# Computational Redesign of a Two-Helix Minibinder Against GrpE

## The starting design at the interface

The target is a GrpE protein from Nitrososphaerota, and the sequence used here may be one domain of it. GrpE proteins are known as nucleotide exchange factors for the Hsp70 chaperone DnaK. The structures and binding effects described below are all computed from models; none has been measured.

Target sequence: MDFLKIYDDFIRARVVFSENKINTEGLDSILKNMDSLLKKYDVAPIDALGEIFDPNLHEAISVVIDPDLDDNTIIKEIRKGYISQKRVIRPTLVEISKKG

Starting design: SEAERKLIKDIIELLKIIAGDLGNMVKELPGNKTVLRLIKKVKAFAERVLERAKKNGDKEAQKKLREIIKTLEELIPEQES

Predicted complex (target, then binder):
């Protein structure tokens, strides 16, 4: 999955440019074309933020105690996962909450 | 392998676009470390795609990929000051 690693690299670069108020239009163009290729091959991101942890879609790599949230609430996406139709190509890596 | 040949063709068209956009970013942001790192990573990816095109015997894809790799190499400054 070398393509997804490069896609992740461009996403990170866009964040750096945005945080430094550098024009992101070139990166947006690249990401849009990369998104089009992924869509052409039926590869979609697994959006996890704010969802309840699902072991079929997500992989929890850290836990934070938060009594105000329901158990297993996804509070952070560490690395975006991808799914093709019903096949998970890689899970989204997440940080989840526990009441304690 | 017909599906892989089609995928390689689509990747080549994407790489052409990426190389053009990276070239523009180098001109707008000379010496930017983030841009240079992206160029090197895209070049390494293109080299891996070239190896796949070689295994498929796809000489047209190989020619296009070598051109893209050369374009990317020209964007990377030499280590001489």
């Amino acid at each position: 999955m070398d393509f997804l690693k490069i896609y992740d690299d461009f996403i990170r670069a866009r964040v750096v440019f945005s945080e430094n108020k550098i024009n992101t239009e070139g990166l947006d163009s690249i990401l849009k074309n990369m998104d089009s290729l992924l869509k052409k091959y039926d590869v979609a991101p697994i959006d996890a933020l704010g969802e309840i942890f699902d072991p079929n879609l997500h992989e929890a790599i850290s836990v934070v105690i938060d009594p105000d949230l329901d158990d297993n609430t996804i509070i952070k996406e560490i690395r975006k996962g991808y799914i093709s139709q019903k096949r998970v190509i890689r899970p989204t890596l997440v940080e989840i909450s526990k009441k304690g | 392998s017909e599906a892989e040949r089609k995928l390689i063709k689509d990747i080549i068209e994407l790489l052409k676009i990426i190389a053009g956009d990276l070239g523009n970013m180098v001109k707008e942001l000379p010496g930017n470390k983030t841009v240079l790192r992206l160029i090197k990573k895209v070049k390494a990816f293109a080299e891996r795609v070239l190896e796949r095109a070689k295994k498929n015997g796809d000489k047209e894809a190989q020619k296009k990929l070598r051109e893209i790799i050369k374009t990317l190499e020209e964007l990377i400054p030499e280590q001489e000051s």

The starting design is an 81-residue minibinder that is modelled to lay two helices across the helical surface of the target. Helix 1 of the binder runs along the target's L37, N33 and I30. Its L14 touches the target's F3, N33 and M34, while D10 forms a salt bridge with the target's K40 and a hydrogen bond with its Y41. Further along, binder D21 hydrogen-bonds to the target's S29, and M25 meets G26 and L27. The loop residue L29 reaches the target's F17 and I22. Helix 2 of the binder then returns along the other side, where L38 contacts the target's D9, F10 and A13, F45 covers D2, F3 and I6, and K41 and R48 pair with the acids D9 and D2. Near the binder's N-terminus, K6 lies close to the target's K40, a residue of like charge.

## Around target residues D2, F3 and I30

Trial 1 combines D21T on helix 1 with F45Y on helix 2. The pair is predicted to bind better than the starting design and becomes the reference. Binder D21 hydrogen-bonds to the target's S29 and touches I30; T21 gives up that bond, keeps I30 and adds G26. Y45 still covers the target's D2 and F3 but loses I6, while the unchanged binder L22 gains F10. One possible reason is that removing a negative charge suits the nonpolar surface at the target's I30, but the trial does not separate the two mutations.

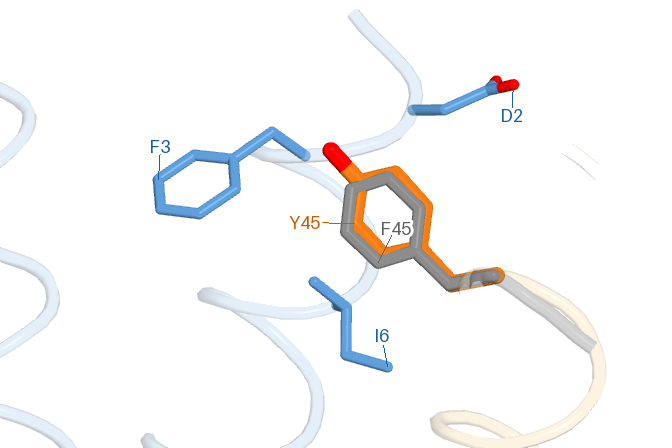
Close-up of F45Y, with the old side chain in gray, the new one in orange and target residues D2, F3 and I6 in blue. These views use one predicted model apiece and draw its polar contacts as dashes; only those that persist from model to model count as bonds in the text.

Trial 2 joins N32I, in the loop between the helices, to Y45I on helix 2. It scores below the reference, which stays in place. Binder N32 has only slight contact with the target's F17 and I22, and I32 keeps only the second. I45 exchanges the target's D2 and F3 for I6. Isoleucine lacks the aromatic ring that tyrosine offers F3, which may contribute to the loss.

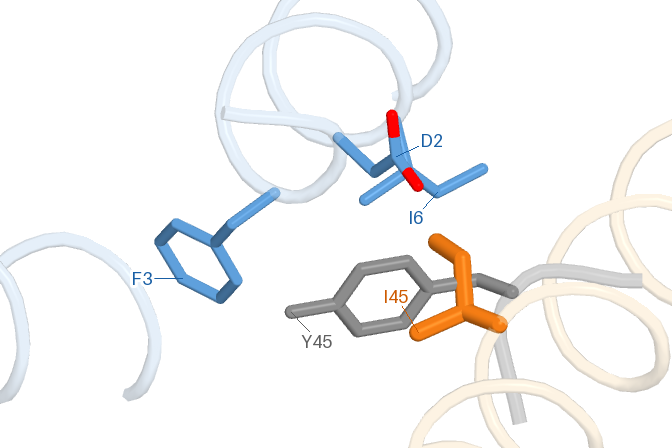
Close-up of Y45I with target residues D2, F3 and I6.

Trial 3 tests K6M in the N-terminal segment together with I18V on helix 1. The pair is computed to be neutral, so the reference does not change. Binder residue 6 grazes the target's Y41 as either lysine or methionine, and residue 18 rests against the target's I30 in both forms. Valine is only slightly smaller than isoleucine, in keeping with the small effect.

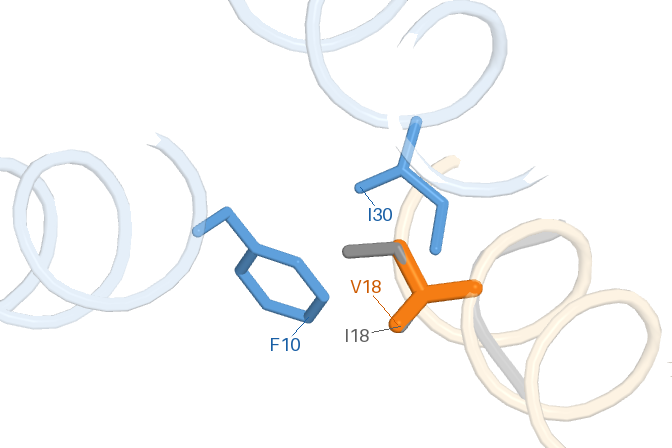
Close-up of I18V with target residues F10 and I30.

## From target residue D9 to the S29–N33 stretch

Trial 4 pairs L38M with K41R, both on helix 2. No clear change is expected from it, and the reference is kept. M38 maintains all of leucine's contacts with the target's D9, F10 and A13. R41 preserves the salt bridge with the target's D9 but comes near R12, which is also positive. Both replacements resemble the originals in character, which probably explains the even result.

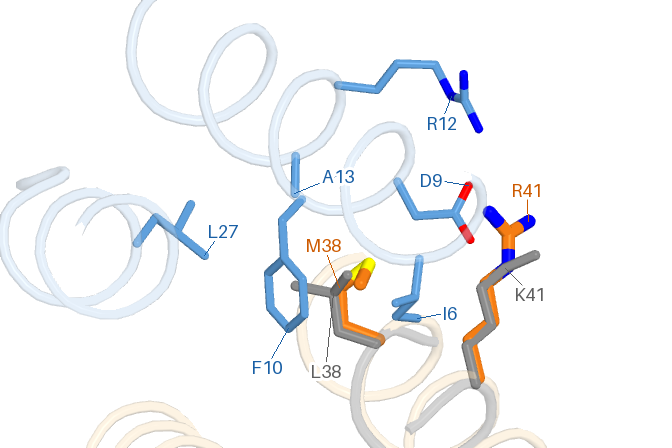
Close-up of L38M and K41R with target residues I6, D9, F10, R12, A13 and L27.

Trial 5 brings together L7H, near the N-terminus, and I17Y on helix 1. It scores above the reference and replaces it. H7 still contacts the target's Y41, as L7 did. At position 17, isoleucine touches only the target's N33, whereas tyrosine also covers S29 and I30 and hydrogen-bonds to S29. The larger, partly polar side chain plausibly suits this mixed surface, though L7H may also contribute.

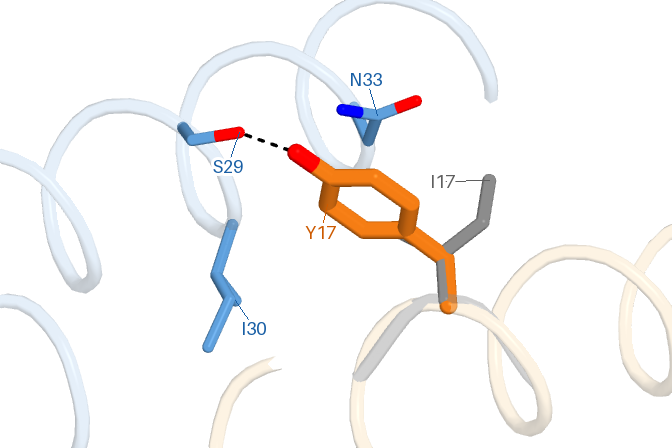
Close-up of I17Y with target residues S29, I30 and N33.

## Along the middle of binder helix 1

Trial 6 sets I11A on helix 1 beside Y45Q on helix 2. The combination is predicted to bind worse, and the reference stands. I11 makes slight contact with the target's L37, while A11 sits against F3. Q45 keeps the target's F3 and I6 but loses D2, and the unchanged D10 loses its packing against Y41. Glutamine has no aromatic ring, a likely handicap beside F3, but the share due to I11A is unknown.

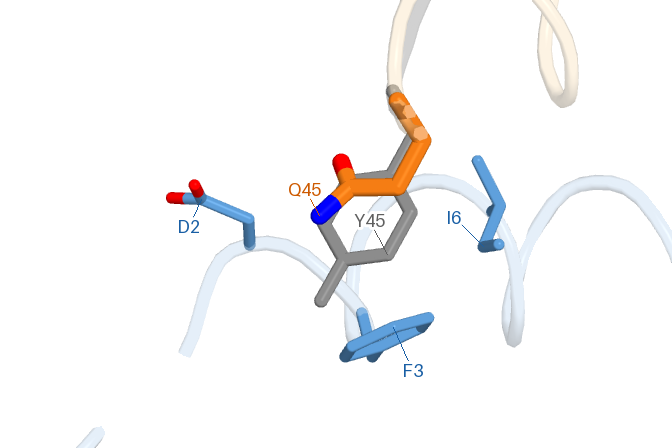
Close-up of Y45Q with target residues D2, F3 and I6.

Trial 7 places I11W and T21L together on helix 1. They are expected to hurt binding, so neither is carried forward. W11 reaches the target's F3, and L21 keeps I30 but not G26. Elsewhere, binder L22 loses the target's F10 and I30, and M25 loses F17. The added bulk may disturb these neighbors, although the trial cannot say which mutation is responsible.

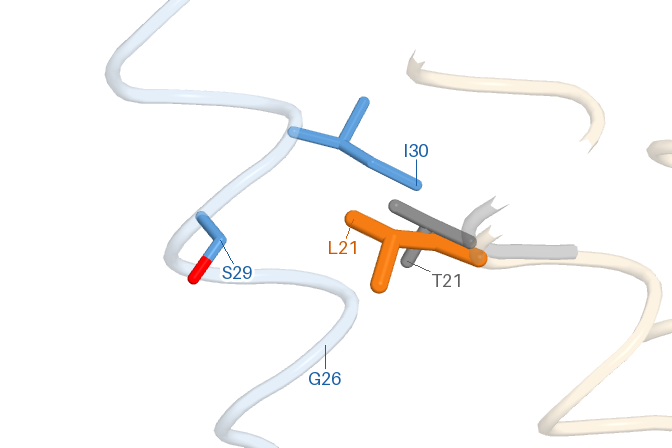
Close-up of T21L with target residues G26, S29 and I30.

Trial 8 introduces two phenylalanines on helix 1, L14F and L22F. The pair is computed to be unfavorable and the reference remains. F14 retains the target's F3, M34 and L37 but gives up N33; F22 keeps F10 and gives up I30. Both rings are larger than leucine yet touch fewer target residues, which suggests that they fit less well.

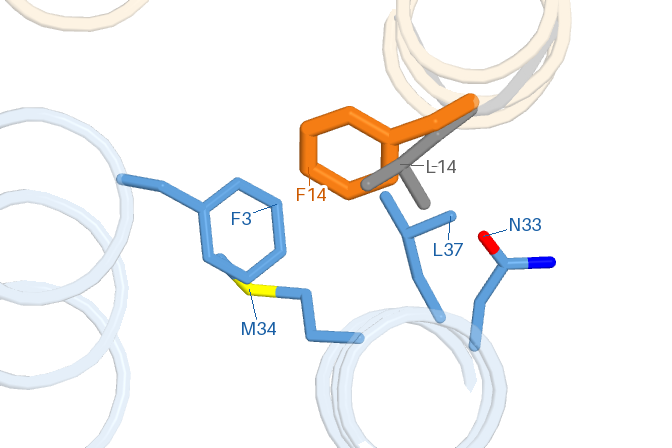
Close-up of L14F with target residues F3, N33, M34 and L37.

## The N-terminal segment beside target residues F3 and Y41

Trial 9 unites E2L and K6W in the N-terminal segment with T21K on helix 1. The triple mutation is predicted to bind better and becomes the new reference. E2 has no lasting contact with the target, whereas L2 meets its L4 and V43. K6 lies near the like-charged K40; W6 instead covers the target's F3, L37, L38 and Y41. K21 keeps I30 but loses G26, while Y17 moves its hydrogen bond from S29 to N33. New nonpolar surface at positions 2 and 6 is a reasonable explanation, though the three effects are not separated.

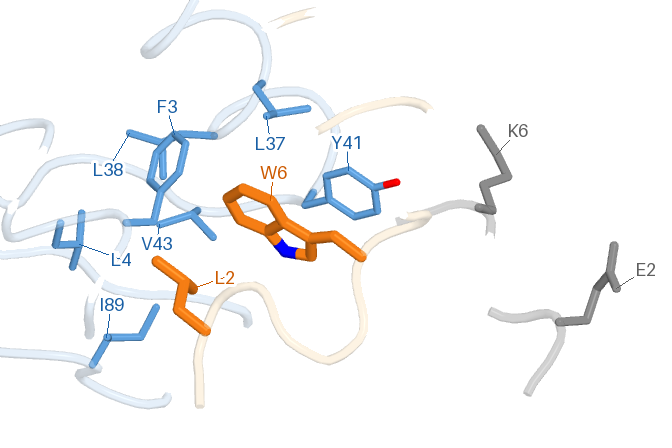
Close-up of K6W and E2L, the old binder laid onto the new pose, with target residues F3, L4, L37, L38, Y41, V43 and I89.

Trial 10 combines W6Y with N32W in the loop and V35Y on helix 2. It scores far below the reference, which is unchanged. Y6 loses the target's L38 but keeps F3, L37 and Y41. W32 finds no lasting contact, and although Y35 holds F17 and adds L27, the neighboring binder L29 loses both F17 and I22. That loss of nonpolar contact may account for part of the large drop.

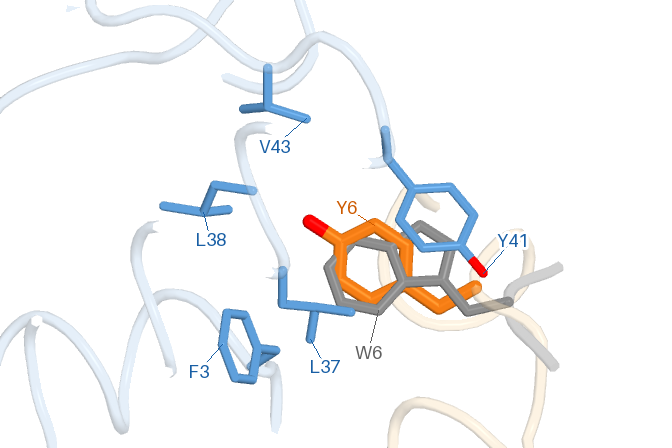
Close-up of W6Y with target residues F3, L37, L38, Y41 and V43.

Trial 11 couples W6K with M25L on helix 1. The pair is expected to hurt, and the reference holds. K6 gives up all four of tryptophan's target contacts and returns to the vicinity of K40. L25 loses the target's G26 and keeps only a light touch on L27 and F17. Like charges near K40 offer a simple reason, but M25L may share the blame.

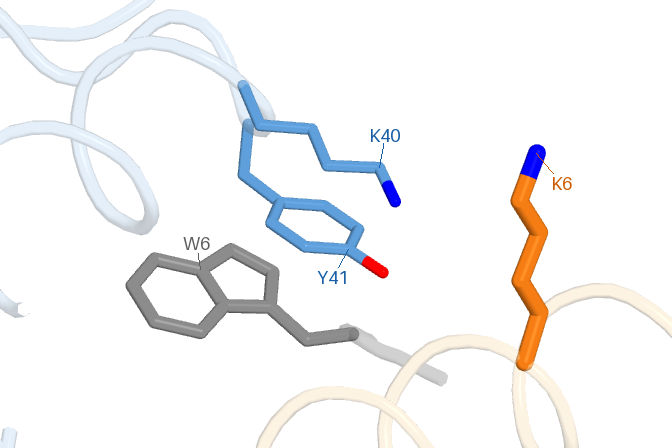
Close-up of W6K, the old binder laid onto the new pose, with target residues K40 and Y41.

Trial 12 returns to W6Y, now with L38Q on helix 2. This combination also scores below the reference, so the reference is retained. Y6 again misses the target's L38, and binder L14 loses L37. Q38 touches the same D9, F10 and A13 as leucine does, but a polar side chain is probably less at ease against F10 and A13.

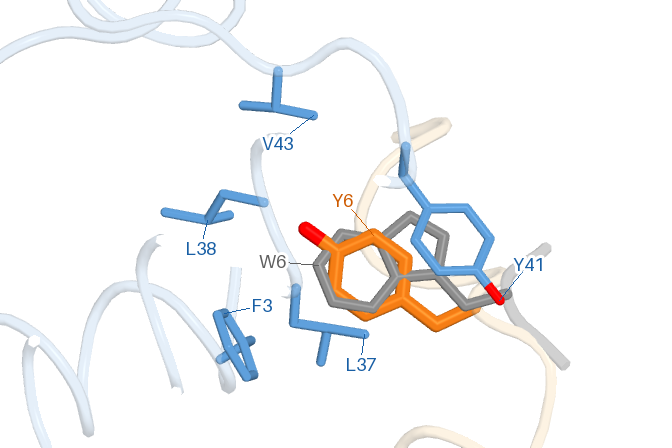
Close-up of W6Y with target residues F3, L37, L38, Y41 and V43.

## Binder helix 2 against target residues D9 and F10

Trial 13 pairs L38V with K41T. It is computed to be about level with the reference, which is kept. V38 loses the target's A13 but holds D9 and F10. T41 hydrogen-bonds to D9 and adds contacts with K5 and I6. Valine remains nonpolar and threonine still engages D9, so small gains and losses may cancel.

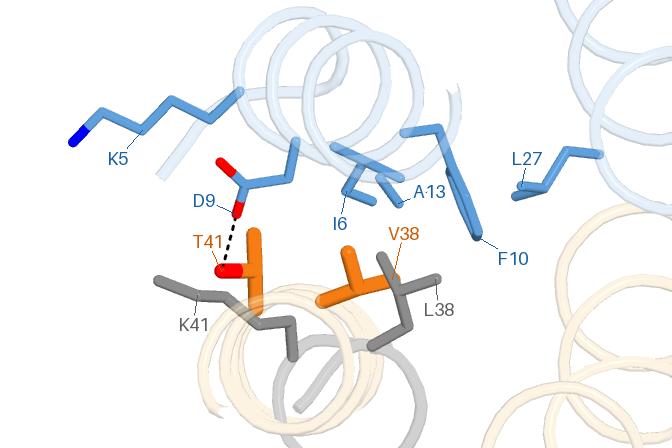
Close-up of L38V and K41T with target residues K5, I6, D9, F10, A13 and L27.

Trial 14 gathers S1Y at the N-terminus with L38A and Y45E on helix 2. The set is predicted to bind worse and is not adopted. Y1 loses serine's slight contact with the target's M1, and A38 keeps only F10. E45 holds I6 but loses F3 and comes close to D2. Repulsion between these two acids is a likely contributor, alongside the smaller side chain at position 38.

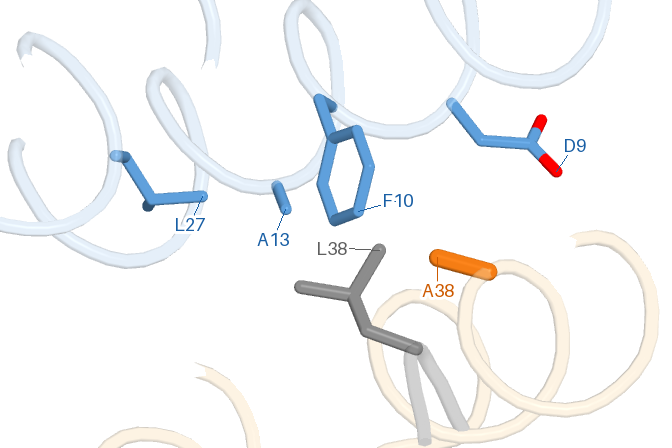
Close-up of L38A with target residues D9, F10, A13 and L27.

## From target residue K40 to the loop at F17

Trial 15 links L2V in the N-terminal segment to D10S on helix 1. Together they are computed to be unfavorable, and the reference stays. V2 trades the target's L4 and V43 for I89. S10 still hydrogen-bonds to K40 and Y41, but the salt bridge with K40 and the contact with L37 disappear. Losing a negative charge opposite a lysine is a plausible cause, with L2V as a possible second.

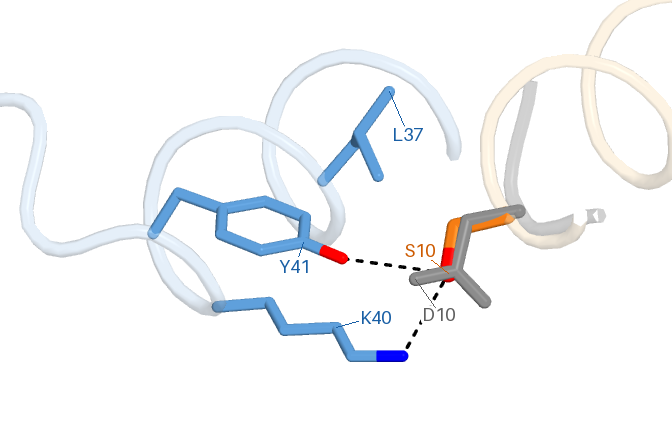
Close-up of D10S with target residues L37, K40 and Y41.

Trial 16 matches L14Q on helix 1 with T34I on helix 2. The pair scores below the reference and is set aside. Q14 keeps every target contact of L14 and adds a hydrogen bond to N33, while I34 gains V16. These local contacts do not explain the result. A polar group placed among F3, M34 and L37 may carry a cost that they do not show.

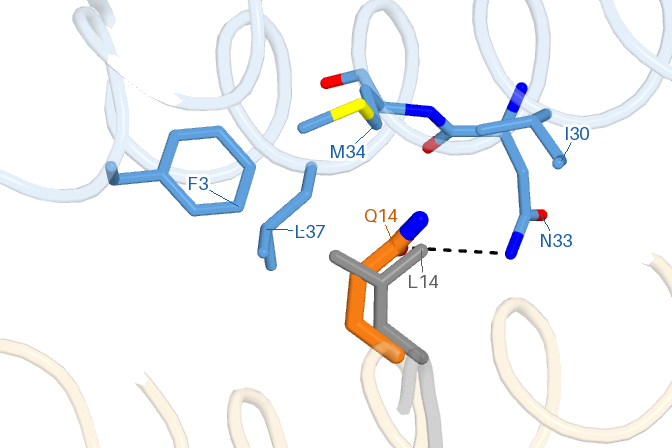
Close-up of L14Q with target residues F3, I30, N33, M34 and L37.

Trial 17 applies W6K, Y17I and K21E together. The triple mutation is expected to hurt, leaving the reference as it was. K6 retains only a faint contact with the target's Y41. I17 still touches N33 but loses S29 and the hydrogen bond to N33, whereas E21 gains a hydrogen bond to S29. The lost aromatic surface at positions 6 and 17 probably outweighs that gain.

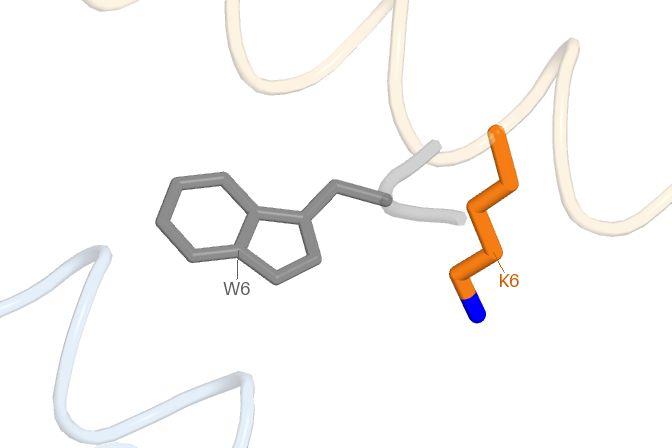
Close-up of W6K, the old binder laid onto the new pose, with no target residue close enough to be drawn.

Trial 18 makes two small changes on helix 1, L14I and I18V. It is predicted to bind worse, and the reference is unaltered. Both new residues keep the target contacts of the old ones: F3, N33, M34 and L37 for position 14, F10 and I30 for position 18. The contacts therefore give no explanation.

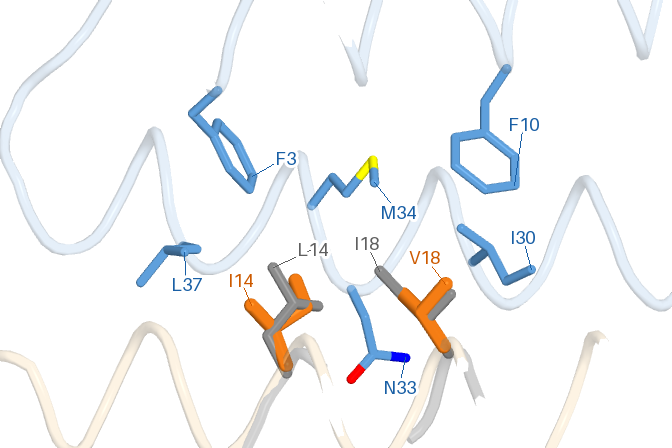
Close-up of L14I and I18V with target residues F3, F10, I30, N33, M34 and L37.

Trial 19 joins L29S in the loop to L38F on helix 2. The pair is computed to be unfavorable, so the reference again stands. S29 loses the target's F17 and I22 altogether. F38 keeps D9, F10 and A13, but the neighboring T34 loses A13 and V35 loses F17. A small polar serine is a poor match for nonpolar F17 and I22, though L38F may add to the harm.

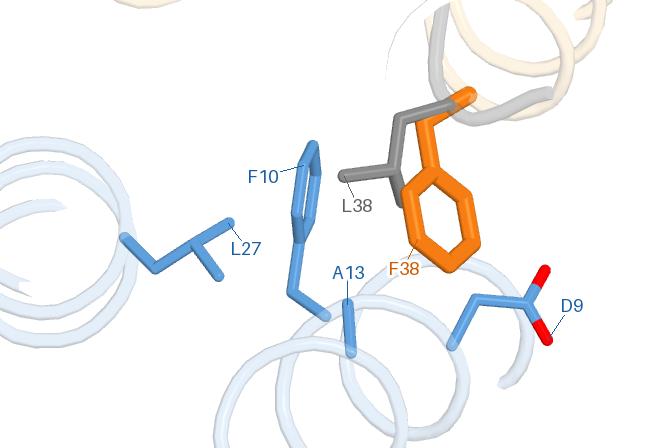
Close-up of L38F with target residues D9, F10, A13 and L27.

## The resulting design

The overall best is the design from trial 9. It differs from the start by E2L, K6W, L7H, I17Y, D21K and F45Y, and is predicted to bind far better.

Final design: SLAERWHIKDIIELLKYIAGKLGNMVKELPGNKTVLRLIKKVKAYAERVLERAKKNGDKEAQKKLREIIKTLEELIPEQES

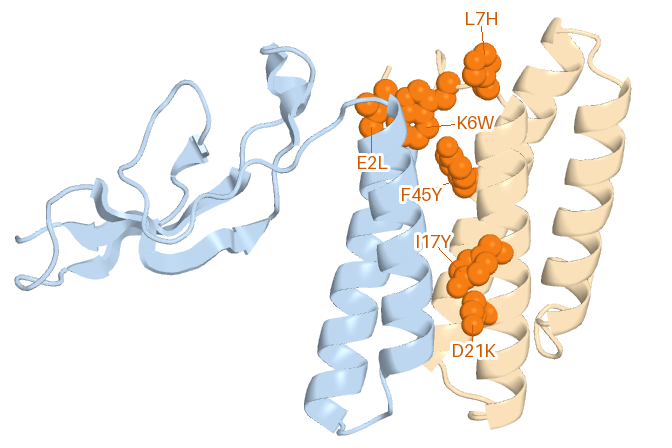
The whole final complex, with the target in pale blue, the binder in pale orange and the side chains that differ from the start as orange spheres.

## What this target wants from a binder

The predictions favor a broad nonpolar contact framed by a few well-placed charges. Nearly every trial changes several residues, so these lessons are tendencies rather than isolated effects.

At the N-terminal end, position 6 favors tryptophan against the target's F3, L37, L38 and Y41. Every set that replaces it with tyrosine or lysine is predicted to be worse, and lysine also risks repulsion from K40. Leucine at position 2 accompanies an improvement, and D10 appears worth keeping for its salt bridge with K40.

On helix 1, position 14 favors leucine: phenylalanine, glutamine and isoleucine all appear in losing pairs. Position 17 favors tyrosine, which can cover S29 and N33 and hydrogen-bond there. Position 21 tolerates a threonine or lysine beside I30, while leucine and glutamate both occur in weaker combinations.

On helix 2, position 38 favors a medium-sized nonpolar side chain against F10. Methionine and valine are about as good as leucine in their pairs, whereas alanine, glutamine and phenylalanine come with losses. Position 41 is forgiving, since arginine and threonine both keep a polar link to D9. Position 45 favors an aromatic residue over D2 and F3; isoleucine, glutamine and glutamate all accompany worse predictions. In the connecting loop, L29 seems valuable for covering F17 and I22.

The choices to avoid are therefore a positive charge near K40, a negative charge near D2, and polar or poorly fitting side chains against the nonpolar surface. Contact lists alone are not a sufficient guide, because some substitutions preserve every listed contact and are still predicted to be worse.